Q: What is the target, and where does the binder sit?

A: The target is phosphoribosylglycinamide formyltransferase 1 from Hypocreomycetidae, an enzyme of purine synthesis. The site is a largely hydrophobic beta strand, together with its flanking loops and nearby helices.

Q: The target sequence is: MHMQLLERKKQASLGNGQEKPDLIVLAGWMHVFSTSFLEPLEKAGVKIINLHPALPGEFDGARAIERAFEELKAGRIKRTGIMAHYVIDEVDRGEPIITQEIEWNGEELEDLEKKIHSYEHGLIVRATAIVAKAIVDKRDI

The starting design, a 77-residue minibinder, is: MSSFVLPVYPPKLTKKQARELLKKIRKAKNDKEKQEVMHKFLKENFPDIAKRIEGLNEEFKKILYNMFEDQTKLVLQ

How do they fit together?

A: The binder's strand, F4 to Y9, pairs with target L23 to A27 through backbone hydrogen bonds. Its fourth helix lays F60, I63 and M67 against hydrophobic target residues, including F37 and L41. All structures and binding outcomes here are in silico predictions from a model, not measurements.

Q: What does F4Y do? In the binder's strand, F4 rests against target E19, K20 and P21, and its backbone bonds to D22 and L23.

A: It is predicted to be harmless but no improvement, so the starting design remains the running best. The variant's placement is uncertain, so contacts cannot explain the result.

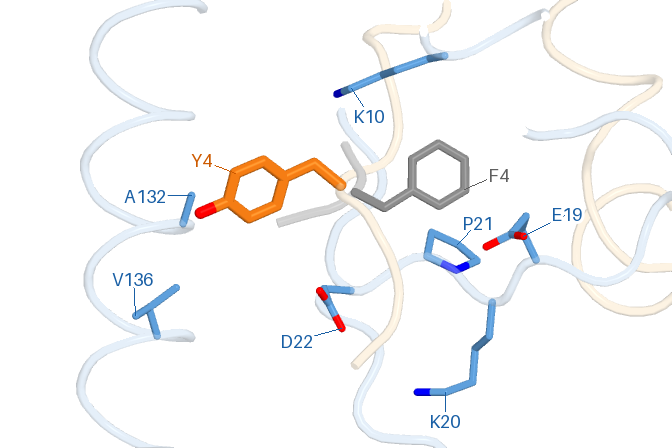
F4Y is shown with the old side chain in gray, the new one in orange, and target residues, including E19, K20 and P21, in blue. The close-ups each come from a single predicted structure, whose polar contacts are dashed; the text goes by what most predictions agree on, which may be fewer bonds.

Q: What about F4R with M67L and D70E? In the fourth helix, M67 touches target L26, W29, H31, F33 and F37, while D70 touches H31.

A: Affinity is expected to stay about the same, and the mutations are not kept. R4 retains the backbone bonds without the ring's packing, L67 still meets target W29, F33 and F37, and E70 has no lasting contact. This suggests that position 4 contributes mainly through its backbone.

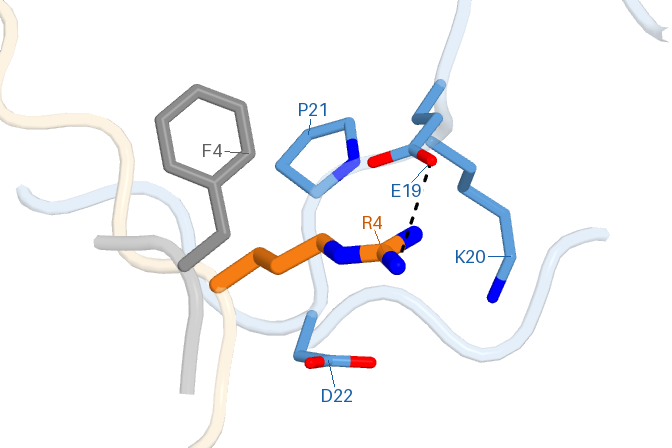
F4R is shown beside target E19, K20, P21 and D22.

Q: How do V5N and N57D fare? Strand residue V5 lies against target L23 and T128, and loop residue N57 touches target Q18 and forms backbone bonds with G17 and E19.

A: This variant is predicted to bind more weakly and is set aside. Its contacts are unresolved. Asparagine may suit a leucine neighbor poorly, or aspartate may repel target E19.

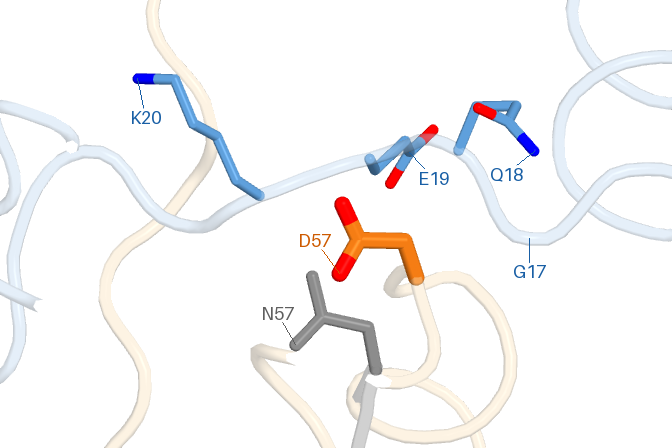
N57D is shown with the target loop from G17 to K20.

Q: Just past the binder's strand, P10 leans on target G28 and W29. What happens with P10A?

A: It is expected to enhance affinity, and it becomes the running best. A10 keeps those contacts and adds a backbone hydrogen bond with target A27. Alanine has the amide hydrogen that proline lacks, which probably lets the strand pairing extend. Binder Y9 also reaches target I124, and binder P11 and F68 meet target W29.

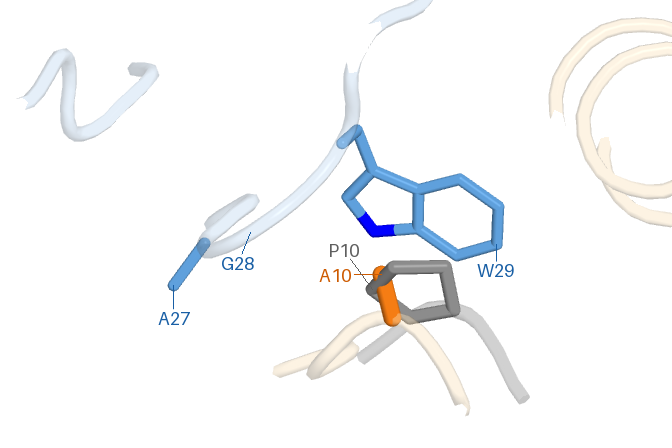
P10A is shown next to target A27, G28 and W29.

Q: And P11W with E54R? Loop residue P11 now touches target W29, while E54, in the third helix, only grazes target G17.

A: The pair is predicted to be very harmful, so the P10A design stays. No reliable arrangement emerges. Tryptophan might crowd target W29, but its effect cannot be separated from that of E54R.

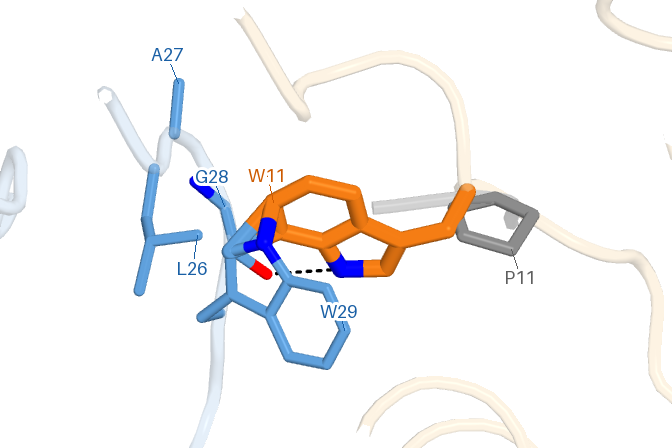
P11W is shown with target L26 through W29.

Q: What of L6E and Y9E, both in the strand? L6 touches target P21 and pairs with L23 and V25, and Y9 contacts target A27 and I124.

A: They are expected to reduce affinity greatly and are dropped. The binder shifts, leaving E6 just brushing target V25, and E9 just brushing target A27 and W29. Charged side chains are probably costly to bury against this nonpolar surface.

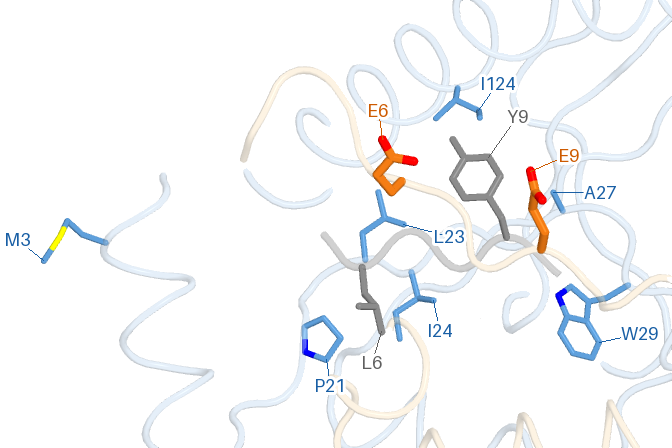
L6E and Y9E are shown among target residues including P21, I24, A27 and I124.

Q: Strand residue V8 makes backbone bonds to target V25, A27 and W29, and also packs against W29. How does V8P do?

A: It is predicted to bind far more weakly and is not kept. The complex is poorly defined, but proline cannot donate a backbone hydrogen bond, so it likely interrupts the strand pairing.

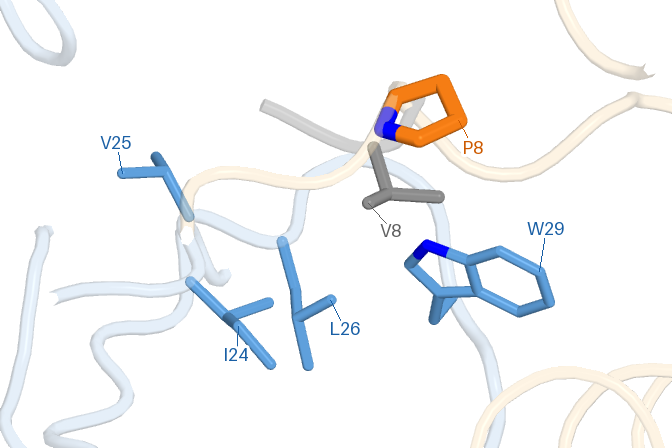
V8P is overlaid on the earlier design's pose, beside target I24, V25, L26 and W29.

Q: What about F4K, V5F and D70E together? F4 lies along target E19 to P21, V5 meets target L23 and T128, and D70 now hydrogen-bonds to target H31.

A: The combination is predicted to be harmful and is discarded. The binder shifts, and its L6 leaves target P21. K4 forms a salt bridge with target E19, F5 keeps valine's partners, and E70 touches target H31 without the hydrogen bond. The bulk at position 5 or the lost bond may outweigh the salt bridge.

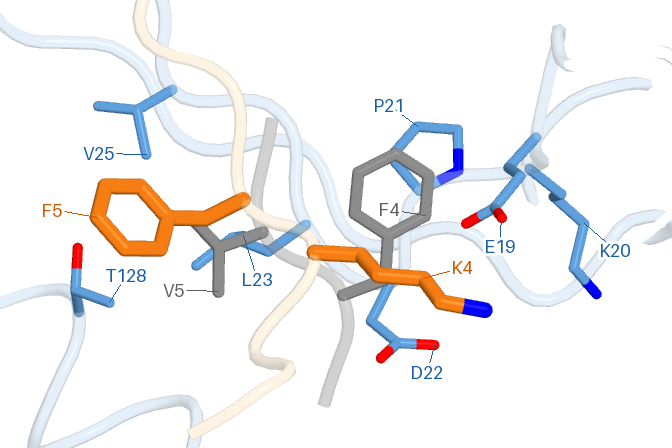
F4K and V5F are shown with target E19 through L23, V25 and T128.

Q: Suppose V8E, in the strand beside target W29, comes with F60Q. In the fourth helix, F60 nestles among target K20, P21, L41, A44 and V46.

A: That is expected to reduce affinity sharply, leaving the running best unchanged. The binder cannot be placed reliably. Both mutations put polar groups where hydrophobic ones pack, so either could be responsible.

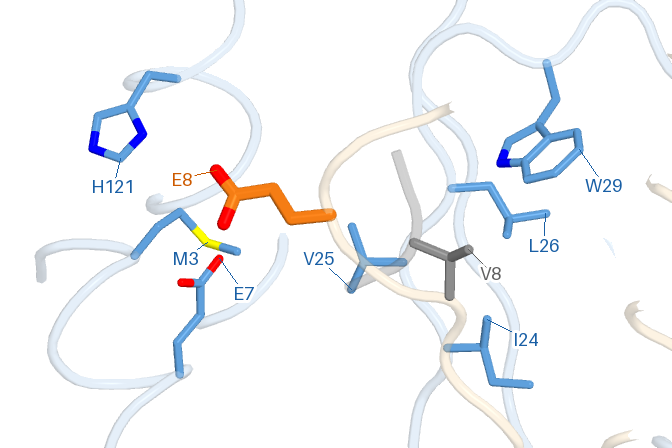
V8E is overlaid on the earlier design's pose, near target residues including I24, V25, L26 and W29.

Q: How about L6W with F60D? Both L6 and F60 touch target P21, one from the strand and the other from the helix.

A: This variant is predicted to bind far more weakly and is left behind. Its contacts are uncertain. Tryptophan may be too large for position 6, and aspartate would bring a charge into the mostly nonpolar patch that F60 covers.

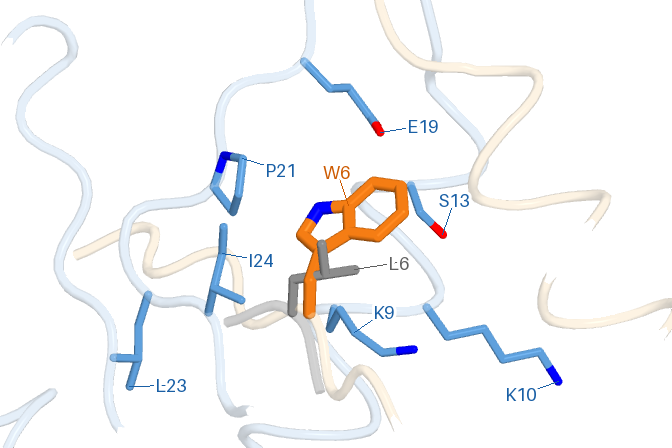
L6W is shown among target residues including P21, L23 and I24.

Q: What do S3I and V8L do? S3, in the loop before the strand, touches target D22, while V8 pairs with the target strand and rests on W29.

A: They are expected to enhance affinity greatly, and both join P10A in the running best. I3 keeps target D22 and reaches A132 and I135 on a target helix. L8 preserves the backbone bonds and packs against target L26, and binder M1 meets target V136. Added hydrophobic contact is the likely reason, though neither mutation can be credited alone.

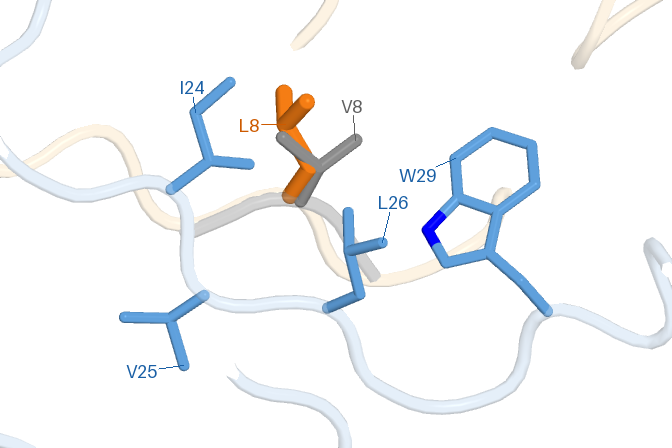
V8L is shown beside target I24, V25, L26 and W29.

Q: And F4L with Y9N, at the two ends of the strand? F4 still lies along target E19 to P21, and Y9 against target A27 and I124.

A: The pair is predicted to be harmful and is not carried forward. L4 keeps the backbone bonds and touches target L14, E19 and P21, but N9 loses target I124 and only skims A27 and W29. Since other variants tolerate changes at position 4, losing the tyrosine ring seems the likelier cause.

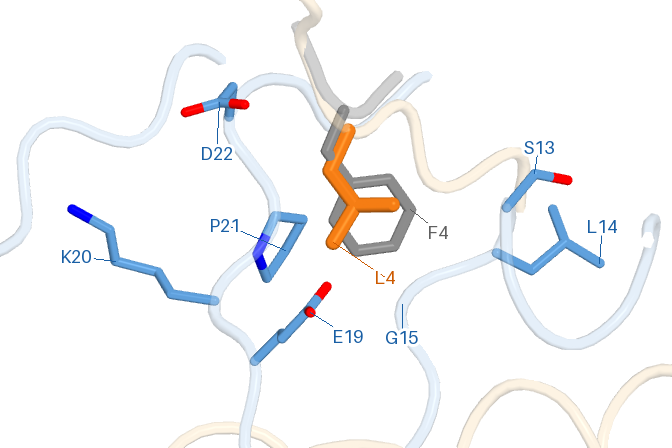
F4L is shown with target residues including L14, E19 and P21.

Q: What happens with F60K and I63V in the fourth helix? F60 covers the patch around target L41, A44 and V46, and I63 touches target F37 and P40.

A: The variant is predicted to bind much more weakly, so the running best stands. The binder moves, K60 finds no stable partner, and V63 only grazes target I24. A charge at one position and a smaller side chain at the other probably undo the helix's hydrophobic anchoring.

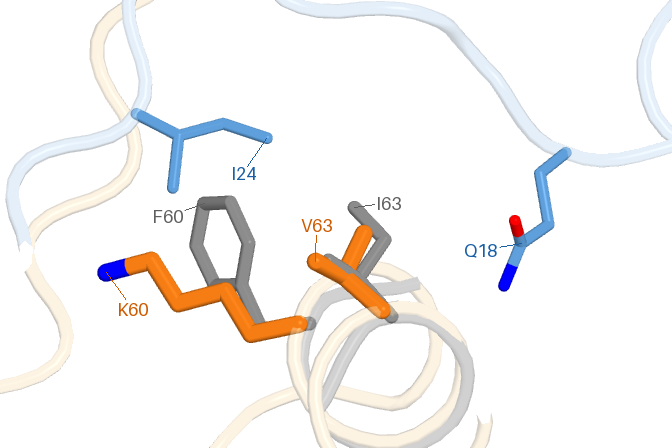
F60K and I63V are shown near target Q18 and I24, with the old binder overlaid on the new pose.

Q: How do Q35M, N57K and Q71H fare? Q35, in the second helix, has no lasting target contact, and loop residue N57 now just brushes target G17 to E19. Q71, in the fourth helix, touches target W29 and M30 and hydrogen-bonds to the M30 backbone.

A: This variant is predicted to bind more tightly and becomes the running best. M35 reaches target L14, K57 rests on target Q18 and makes a backbone bond with E19, and H71 keeps glutamine's contacts. A closer fit to the target loop from L14 to E19 may explain the gain, but the three effects cannot be separated.

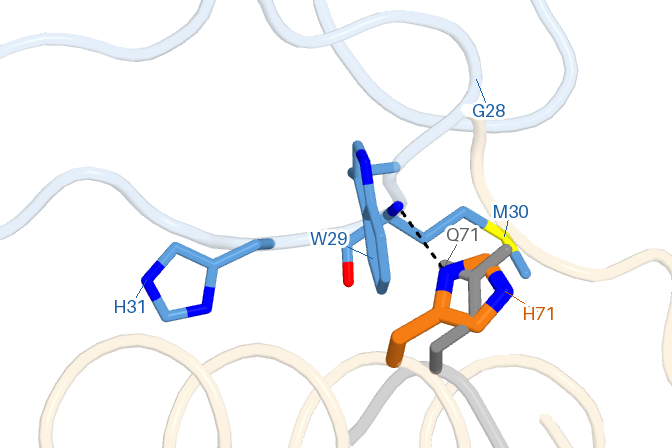
Q71H is shown with target G28, W29, M30 and H31.

Q: What about P7R? In the middle of the binder's strand, P7 makes only slight contact with target V25.

A: It is expected to reduce affinity greatly and is dropped. No dependable arrangement emerges, and so light a contact does not explain the loss. Proline may help hold the binder's strand in shape.

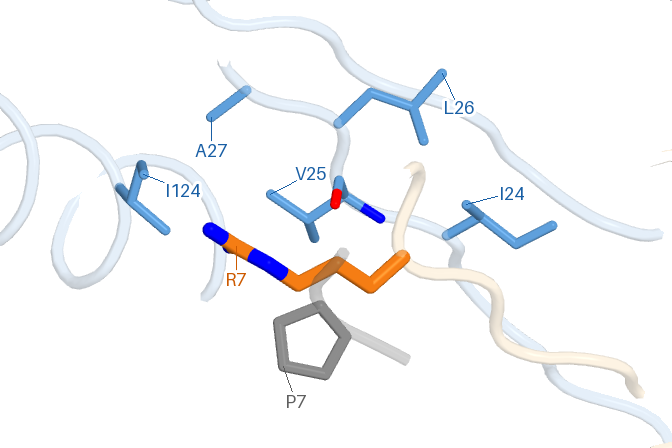
P7R is overlaid on the earlier design's pose, beside target I24 through A27 and I124.

Q: And L6Y, A10I and H71S? L6 touches target P21 and I24, A10 bonds to target A27 and lies against G28 and W29, and H71 meets target W29 and M30.

A: Together they are predicted to be very harmful, and none is kept. The new contacts are unresolved. Larger side chains at positions 6 and 10 may crowd the paired strands, and serine may be too short to reach target M30.

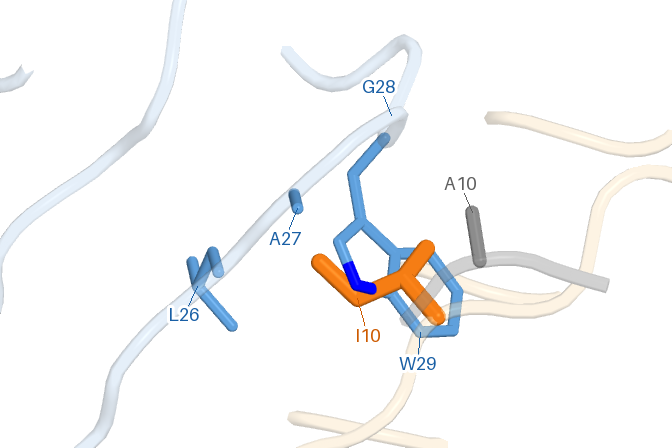
A10I is overlaid on the earlier design's pose, next to target L26 through W29.

Q: Which design is best overall?

A: The one carrying S3I, V8L, P10A, Q35M, N57K and Q71H. It is predicted to bind far more tightly than the starting design, and its interface is modelled with confidence.

Its sequence is: MSIFVLPLYAPKLTKKQARELLKKIRKAKNDKEKMEVMHKFLKENFPDIAKRIEGLKEEFKKILYNMFEDHTKLVLQ

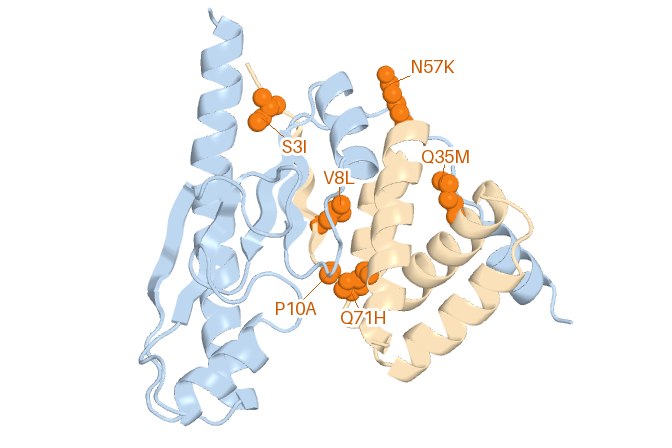
The whole final complex is shown with the target in pale blue, the binder in pale orange, and the side chains that differ from the start as orange spheres.

Q: What does this target want from a binder?

A: The predictions favor unbroken backbone pairing between binder positions 4, 6, 8 and 10 and target D22 to A27. Alanine at 10 appears to extend that pairing. Around it they favor hydrophobic side chains: isoleucine at 3 against target A132 and I135, valine at 5, leucine at 6 and 8, and tyrosine at 9 against target I124. The side chain at 4 seems more negotiable, while proline at 7 is worth keeping despite its slight contact.

They also favor a nonpolar face on the fourth helix, with binder F60, I63 and M67 covering target L41, V46, F37 and W29. At the edges, binder M35, K57 and H71 are predicted to be helpful as a group.

The predictions disfavor proline at 8 or 10, where the backbone needs to make hydrogen bonds, and arginine at 7. They also argue against charges at 6, 8, 9 and 60 and bulkier residues at 5, 6, 10 and 11, though that evidence comes from variants with several mutations at once.